The target was a DUF1285 domain-containing protein from Psychrobacter, and the sequence used may be a single domain of it.

Target sequence: MSHSEQQQVTISSSLDSLSEFIKQESSDRRGRSIPPLDKWHPERQGEMDMVIKANGEWWHEGGKVSRQSLVDLFATVLWKEGTEQDPEYYLKTPVEKIRITVEDVPFLITEVNLIEQKEQNNSPVIEFITSTGDVVPLDDEHPLEMREYQGEQRPYIEVRFGMKGLISRNVLMHLIKLGELTEEAGQTSLTLRSGGKAYSVTVEN

The starting design was a 79-residue minibinder: QEDDEEDELLDEVEEAVEEVKEAIEKARSGDGGSIEALREKLRELFEEVIRKLFRRGALRGILFIVWMFKILYALVENQ

The two are predicted to dock like this:
């Protein structure tokens, strides 16, 4: 088998996986196509001086990546390994992954919408959008949590594959308007309804 | 104000990102052009971008650019 034929066979099988993922995302949700990262098991690893700052900015070799379309492209292949206490972040393709640095979490939630369901009996879904274009419904698969970062309690949501997004202050203000604040035993809770279910985060007063 | 050759290079890469997005959209609708043609176009652009980086001695950014093309190739090949 020639070298060209072997390369073409490998390339062709990869195309099938992405095509199927795109079709599924188009039928179920808005937003960008996310490839089937969990099916990619690269054998090669490298490192890149890329830092996702706690404020959501991407920096390469000490310079801010100012072109959002390029940041958005890199974000499509973000991958996390390791534990919550010692996370490892990568950019990943089918054949290799490259280690990067993330200061807090890799995603920043900058928009929130209340989405009516096409079936009239279903309750509206709260939908978050990351600064890089991921669309994240509030549901059982995308839990909310409060977590401390550098002495400050902050709200986060699961985005995909164990990677979380920081809910921006503007989005938090909108969530307070959408939900219900209650106070009990020295704690304040925000309860949100999404898809007919209630989801809560709680902080100490 | 001399031309910022890095900005022009990144403009070309951004155009490639948009072309890949459009080609993926066309493939989804069944109105896709040849995937082989898109693949060849990406290869030609990659070679041109790398040649421009090398000519300028701008090797610090090469890993960044190479990974942008690796991601674009992966998206095309996995569409």
């Amino acid at each position: 088998m020639s070298h060209s034929e072997q390369q073409q066979v490998t390339i062709s099988s990869s195309l099938d996986s992405l095509s199927e993922f795109i079709k599924q995302e188009s039928s179920d949700r808005r937003g960008r196509s996310i490839p089937p990262l969990d099916k990619w098991h690269p054998e090669r690893q490298g490192e890149m001086d890329m830092v996702i700052k706690a404020n959501g900015e991407w920096w390469h070799e000490g310079g801010k990546v100012s072109r959002q379309s390029l940041v958005d492209l890199f974000a499509t292949v973000l991958w996390k390994e390791g534990t919550e206490q010692d996370p490892e972040y990568y950019l990943k393709t089918p054949v290799e992954k490259i280690r990067i640095t993330v200061e807090d979490v890799p995603f920043l939630i900058t928009e929130v919408n209340l989405i009516e369901q096409k079936e009239q009996n279903n309750s509206p879904v709260i939908e978050f959008i990351t600064s890089t274009g991921d669309v994240v419904p509030l549901d059982d698969e995308h839990p909310l949590e409060m977590r401390e970062y550098q002495g400050e309690q902050r709200p986060y949501i699961e985005v995909r594959f164990g990677m979380k997004g920081l809910i921006s202050r503007n989005v938090l203000m909108h969530l307070i308007k959408l939900g219900e604040l209650t106070e009990e035993a020295g704690q304040t809770s925000l309860t949100l309804r999404s898809g007919g279910k209630a989801y809560s985060v709680t902080v100490e007063n | 104000q001399e031309d910022d050759e890095e900005d022009e290079l990144l403009d070309e890469v951004e155009e490639a990102v948009e072309e890949v997005k459009e080609a993926i959209e066309k493939a989804r609708s069944g109105d896709g052009g040849s995937i082989e043609a898109l693949r060849e176009k990406l290869r030609e652009l990659f070679e041109e971008v790398i040649r421009k980086l090398f000519r300028r001695g701008a090797l610090r950014g090469i890993l960044f650019i190479v990974w942008m093309f690796k991601i674009l190739y992966a998206l095309v090949e996995n569409q």

The site on the target combined a helical stretch carrying Leu70, Leu73, Phe74 and Val77 with strand residues such as Met50, His60, Leu91 and Ile98. Loops supplied Pro35, Trp40, Met48 and Arg67. The binder met this surface with its first and third helices.

All structures and binding effects here came from computation, not from measurement. In each round a script mutated the parent, meaning the best design so far, and the variant was compared with it.

## Round 1: R60E and L72F

R60E reversed the charge of a binder loop residue that grazed target Glu61, while L72F enlarged a helix 3 leucine resting on target Leu73. The pair was predicted to weaken binding greatly and was dropped. No reliable pose emerged. Repulsion from Glu61 and crowding at Leu73 were both plausible, but could not be separated.

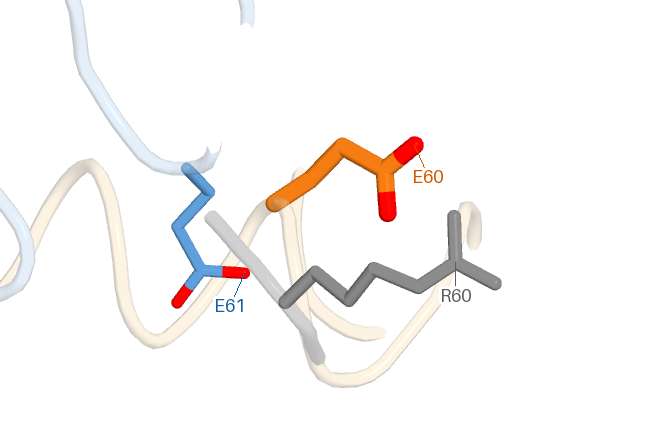
R60E near target Glu61, overlaid on the parent's pose, with the old side chain gray, the new one orange and target residues blue. In every panel, a dashed line is a polar contact in that particular model; some don't hold up in repeat predictions, and the text doesn't count them.

## Round 2: L75N

Binder Leu75, late in helix 3, lay against target Pro35 and was changed to asparagine. The modelled interaction got much weaker, so the parent stayed. The variant could not be placed with confidence. A proline ring offers a largely nonpolar surface, which probably suited leucine better than a short amide that needs hydrogen-bond partners.

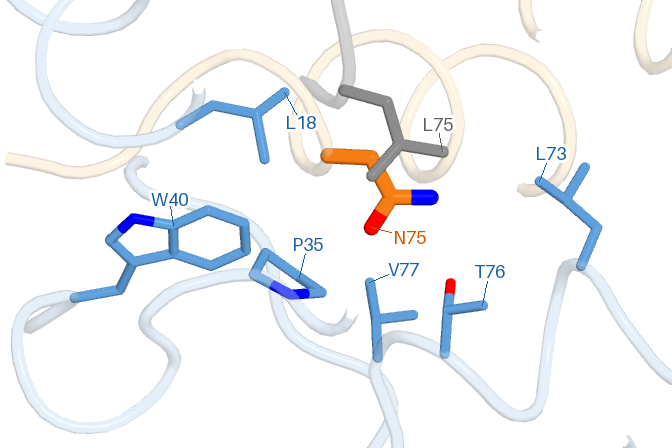
L75N overlaid on the parent's pose, with target Pro35, Trp40, Leu73 and Thr76.

## Round 3: W67L and L75V

Both mutations shrank helix 3 side chains. Binder Trp67 had nestled between target Met48 and the strand residues Leu91, Lys92, Thr93, Glu96, Lys97 and Ile98, while Leu75 met target Pro35. This variant was predicted to bind far more weakly and was discarded. Its pose was uncertain. Leucine probably could not cover the surface that the broad indole ring had, though the shorter valine may also have contributed.

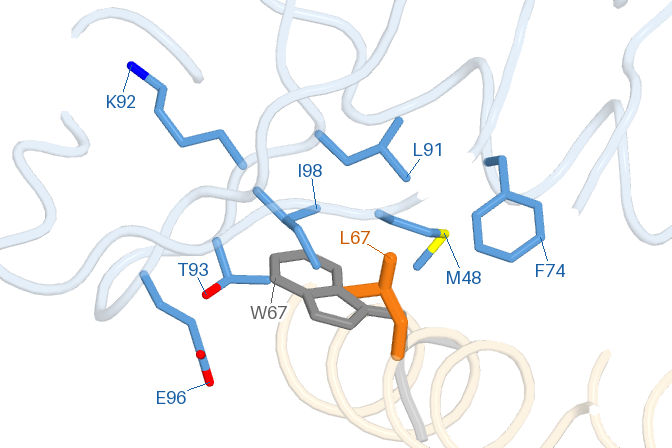
W67L overlaid on the parent's pose, among target Met48, Leu91, Thr93 and Ile98.

## Round 4: D7Q and L72F

Binder Asp7, in helix 1, made a salt bridge and a backbone hydrogen bond with target Arg67. D7Q removed its charge, and L72F again altered the residue on target Leu73. Together they were expected to hurt, and neither was kept. No dependable pose resulted. Glutamine cannot form a salt bridge, but L72F had now appeared in two unsettled variants and was also a suspect.

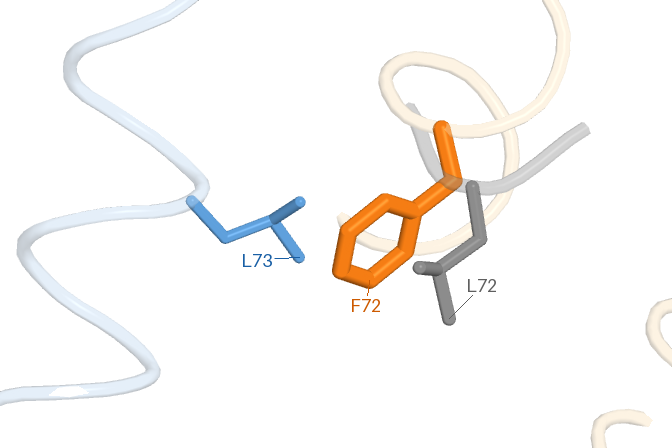
L72F beside target Leu73, overlaid on the parent's pose.

## Round 5: L72A and Q79A

Alanine replaced binder Leu72, the neighbor of target Leu73, and the terminal Gln79, which had no lasting contact. Predicted binding weakened, and the parent was retained. The binder took a different pose, in which neither alanine held on to the target. Losing the leucine-to-leucine packing was the likelier cause, although it was not tested alone.

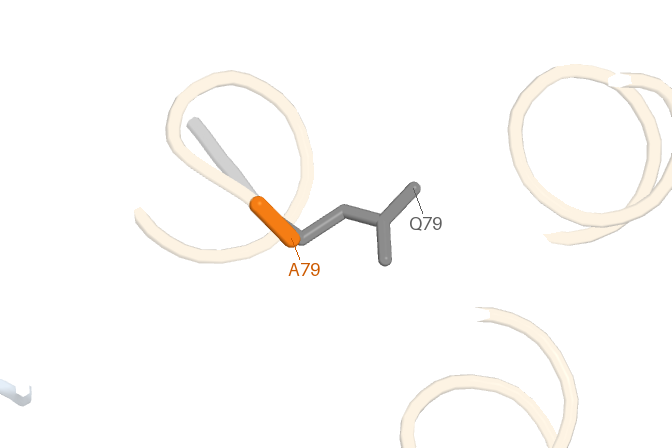
Q79A, with the old binder overlaid on the new pose and no target residue close enough to draw.

## Round 6: A74G

A74G removed the helix 3 methyl group that sat against target Trp40. The change was expected to hurt badly and was rejected. No trustworthy pose was found. Glycine both gives up a nonpolar contact and tends to destabilize a helix, and either could explain why so small a mutation cost so much.

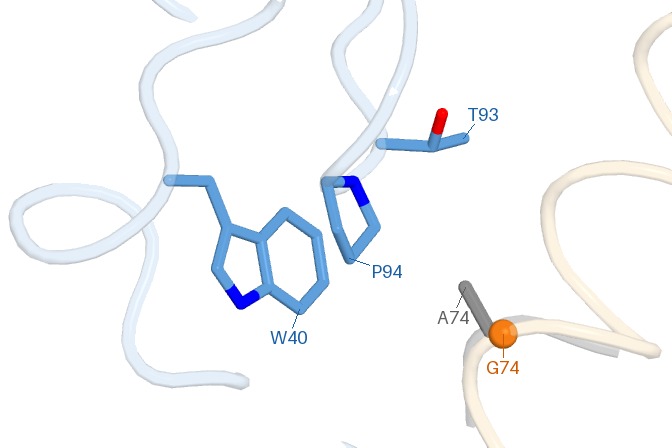
A74G overlaid on the parent's pose, near target Trp40, Thr93 and Pro94.

## Round 7: F64M and A74L

In helix 3, binder Phe64 contacted target Met50, His60, Val65, Leu70 and Phe74, and binder Ala74 touched target Trp40. They became methionine and leucine. The modelled interaction was essentially unchanged, so the parent stood. The methionine kept Met50, His60 and Phe74 but lost Val65 and Leu70, while the leucine added target Thr93 and Pro94. A loss and a gain may have cancelled, or both mutations may have mattered little.

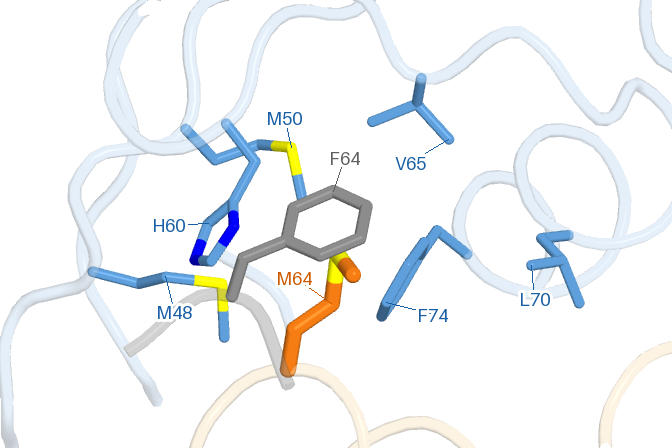
F64M among target Met50, His60, Val65, Leu70 and Phe74.

## Round 8: L10Q and E77F

L10Q put an amide in place of a helix 1 leucine lying against target Arg67. E77F changed a helix 3 glutamate with no persistent target contact. The variant was predicted to bind more tightly and became the parent, carrying both mutations.

Binder Gln10 hydrogen-bonded to the backbone of target Lys64, Ser66 and Arg67 and to the Ser66 side chain, while packing against Val65, Arg67 and Leu70. Binder Phe77 found no stable partner. As the pose shifted, binder Val13 and Val17 reached target Leu70 and Leu73 respectively, and binder Glu14 lost its salt bridge to Arg67. Glutamine was the likelier source of the gain, since an exposed loop backbone offers polar groups that leucine cannot satisfy, but it was never tested alone.

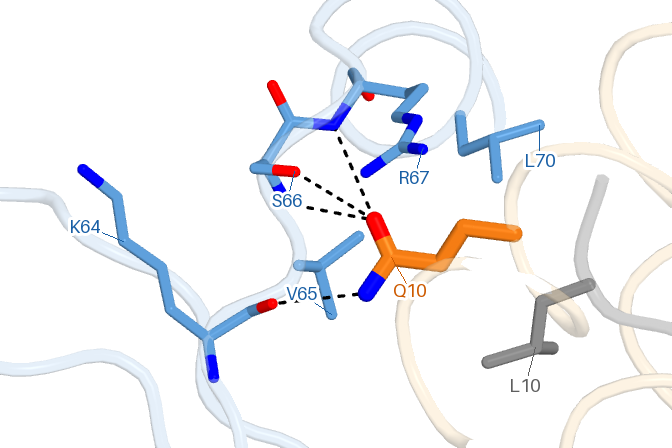
L10Q beside target Lys64, Val65, Ser66, Arg67 and Leu70.

## Round 9: E2W and M68V

E2W changed a residue near the binder's N-terminus that had no regular contact. M68V shortened a helix 3 methionine touching target Leu70, Leu73 and Phe74. The modelled interaction got stronger, and both mutations were carried forward.

Binder Trp2 only brushed target Glu61, and binder Val68 retained just Phe74. The pose moved again: binder Glu6 gained a hydrogen bond to target His60, binder Val17 left Leu73, and binder Lys70 came near the like-charged target Arg44. These contacts did not clearly explain the gain.

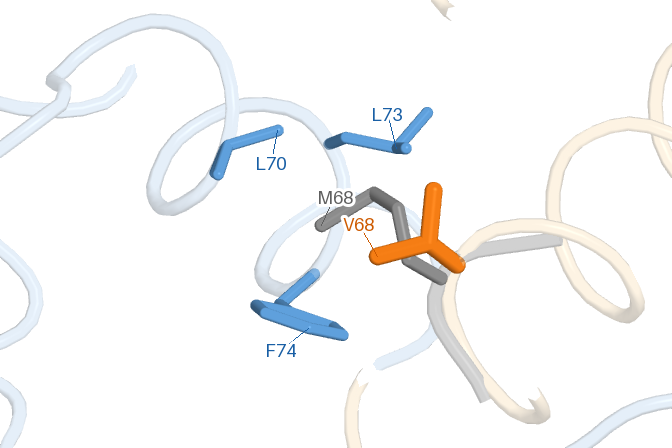
M68V next to target Leu70, Leu73 and Phe74.

## Round 10: W67T and F77E

Threonine replaced binder Trp67, which spanned target Met48 and the strand residues from Leu91 to Ile98. F77E restored glutamate where the phenylalanine skimmed target Ser14. The combination was predicted to weaken binding sharply and was set aside.

In a shifted pose, the threonine reached only Met48 and Ile98, the glutamate had no steady partner, and binder Lys21 lost a salt bridge to target Glu25. As in round 3, the result suggested that this surface needed a large ring, though again a second mutation was present.

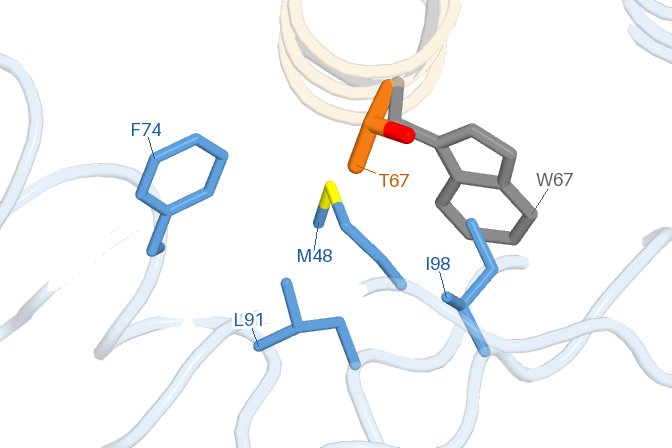
W67T, with the old binder overlaid on the new pose, near target Met48, Phe74, Leu91 and Ile98.

## Round 11: R60F

In this parent, binder Arg60 formed a salt bridge with target Glu61 and a hydrogen bond to its backbone. Phenylalanine took its place. Much weaker binding was predicted, and the arginine stayed. The variant had no convincing pose. Like glutamate in round 1, phenylalanine probably made a poorer neighbor for an acidic residue than a flexible, positive side chain did.

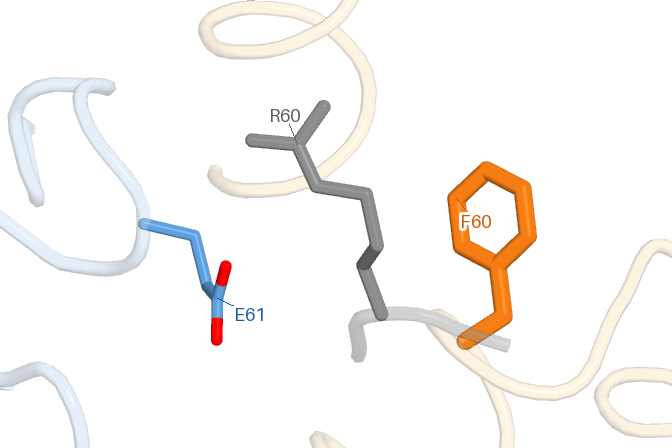
R60F beside target Glu61, overlaid on the parent's pose.

## Round 12: A27K

Binder Ala27, in helix 1, lightly touched target Leu15 and was mutated to lysine. The modelled interaction weakened, leaving the parent in place. The lysine did pack against Leu15, but may have brought its charge into nonpolar surroundings. An added contact is not necessarily a favorable one.

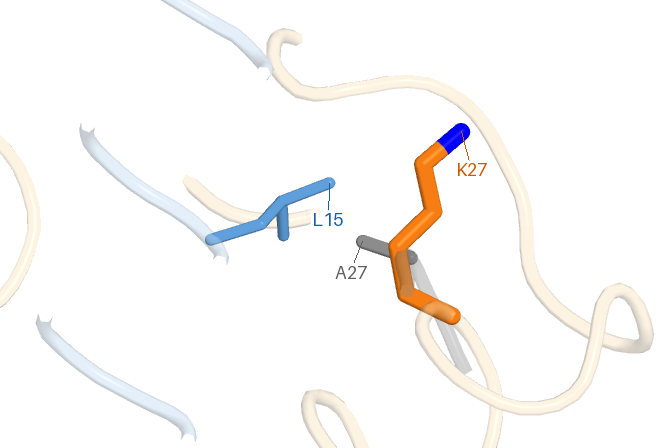
A27K beside target Leu15.

## Round 13: V13I

V13I added a carbon to the helix 1 valine resting on target Leu70. This variant was predicted to bind more weakly and was not kept. The isoleucine still met Leu70, now joined by binder Glu14. Binder Glu6 lost its hydrogen bond to target His60, and binder Arg60 exchanged its salt bridge with target Glu61 for simple packing. The extra bulk may have nudged a snug fit out of register.

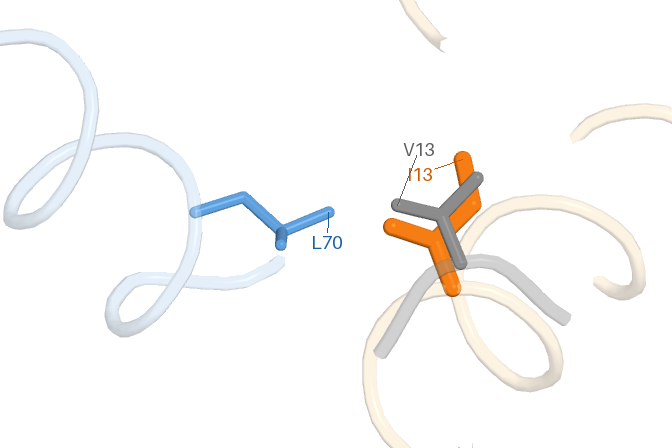
V13I against target Leu70.

## Round 14: F64A and N78D

F64A removed the binder ring seated among target Met50, His60, Val65, Leu70 and Phe74. N78D charged a tail residue that brushed target Ser14, Pro36, Trp40 and Pro94. The pair was expected to hurt severely and was abandoned.

The pose shifted, and the alanine touched only His60. The aspartate made a backbone hydrogen bond with Trp40 and packed against Pro94. Binder Val68 gained target Leu73, while binder Glu6 lost its bond to His60. An emptied hydrophobic pocket was the probable cause, consistent with the bulkier methionine being tolerated in round 7, though N78D could have played a part.

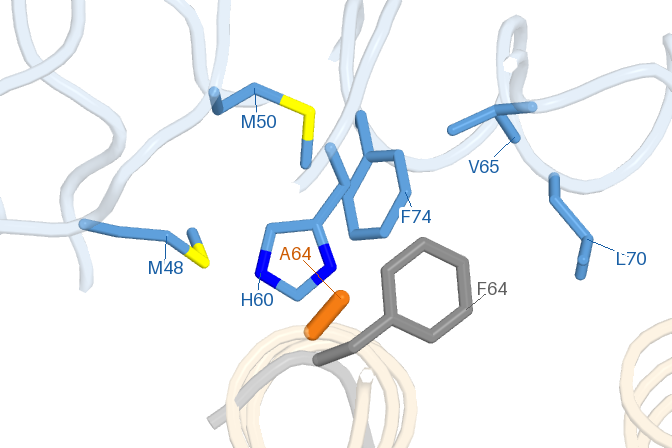
F64A among target Met50, His60, Val65, Leu70 and Phe74.

## Round 15: G61F

Binder Gly61, in the loop before helix 3, just grazed target His60 and became phenylalanine. The mutation was predicted to strengthen binding, and this variant became the parent. The new ring packed against His60, plausibly covering surface that glycine had left open.

Binder Glu6 lost its hydrogen bond to His60, and binder Arg60 traded its polar bonds with target Glu61 for packing. Those bonds were apparently dispensable here, so their loss may not fully explain rounds 11 and 13.

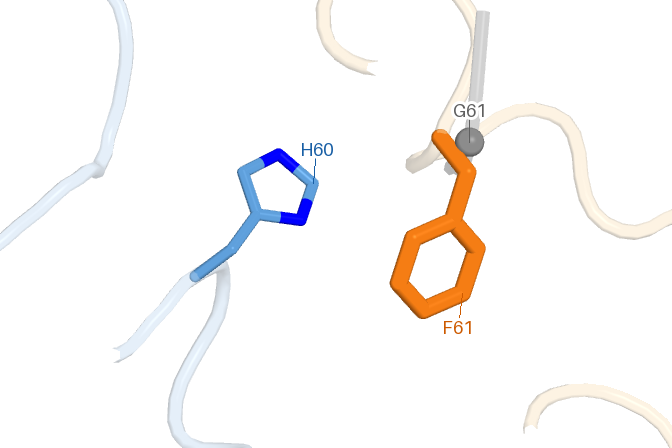
G61F beside target His60, with the old binder overlaid on the new pose.

## Round 16: A58L

A58L enlarged a binder loop residue that made no sustained contact with the target. The modelled interaction became far weaker, and the alanine was retained. No confident placement emerged, and the contacts offered no explanation. Leucine may have disturbed the binder's own loop.

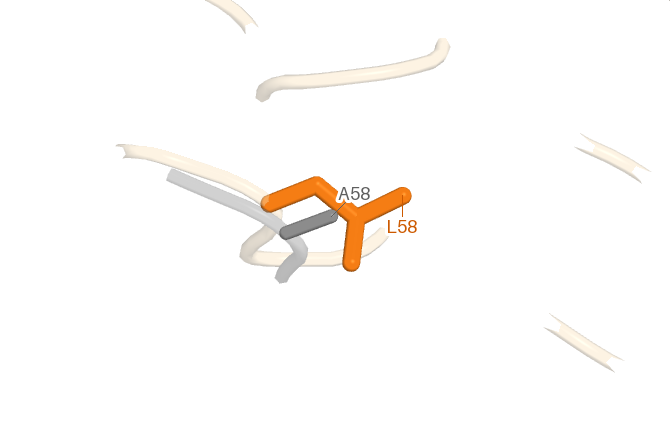
A58L overlaid on the parent's pose, with no target residue close enough to draw.

## Round 17: L75N

Asparagine again replaced binder Leu75, which still lay against target Pro35. It was predicted to weaken binding drastically and was rejected. The pose was again unresolved. Seeing the same result in two different parents strengthened the inference that this spot favored a nonpolar side chain.

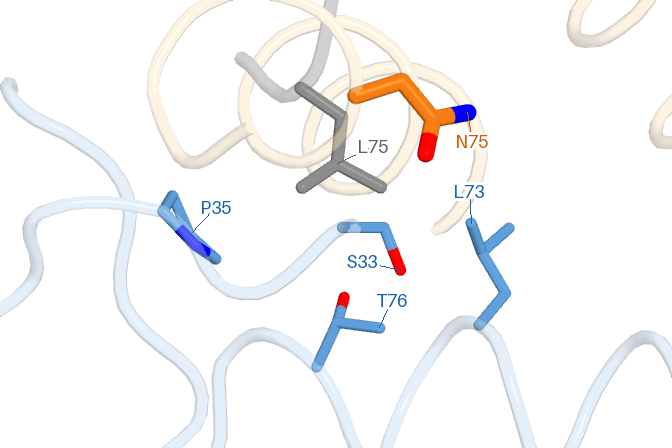
L75N overlaid on the parent's pose, with target Ser33, Pro35, Leu73 and Thr76.

## What this target wants

The best design came from round 15 and carried E2W, L10Q, G61F, M68V and E77F. It was predicted to bind far more tightly than the starting design, with a confidently modelled interface.

Final sequence: QWDDEEDELQDEVEEAVEEVKEAIEKARSGDGGSIEALREKLRELFEEVIRKLFRRGALRFILFIVWVFKILYALVFNQ

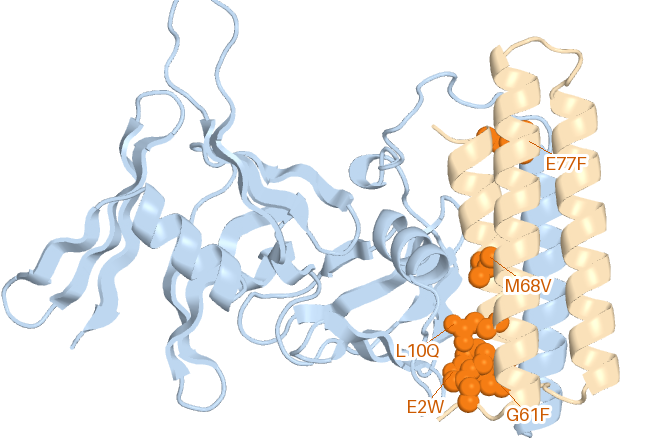
The final complex, with the target pale blue, the binder pale orange and the side chains that differ from the start as orange spheres.

The predictions favored a hydrophobic face on binder helix 3. Its center was a large ring at position 67, lying between target Met48 and the strand residues, and a bulky nonpolar residue at 64, facing target Met50 and Phe74. Binder Val68, Ile71 and Leu72 covered the target helix around Leu73, although position 71 was never varied. Binder position 74 appeared to need at least a methyl group against target Trp40, and position 75 favored leucine against target Pro35.

Around that core, the favored chemistry was more mixed. In helix 1, binder Asp7 and Asp11 paired with target Arg67, Gln10 bonded to the adjoining loop backbone, and valine at 13 suited target Leu70 better than isoleucine. In the binder's loop, the predictions preferred arginine at 60 beside target Glu61 and an aromatic ring at 61 against target His60.

The changes to avoid, by these predictions, were glycine at binder position 74, asparagine at 75, phenylalanine at 60, lysine at 27 and leucine at 58. Shrinking 67, cutting 64 to alanine and replacing Leu72 also looked unfavorable, though each was seen only alongside another mutation.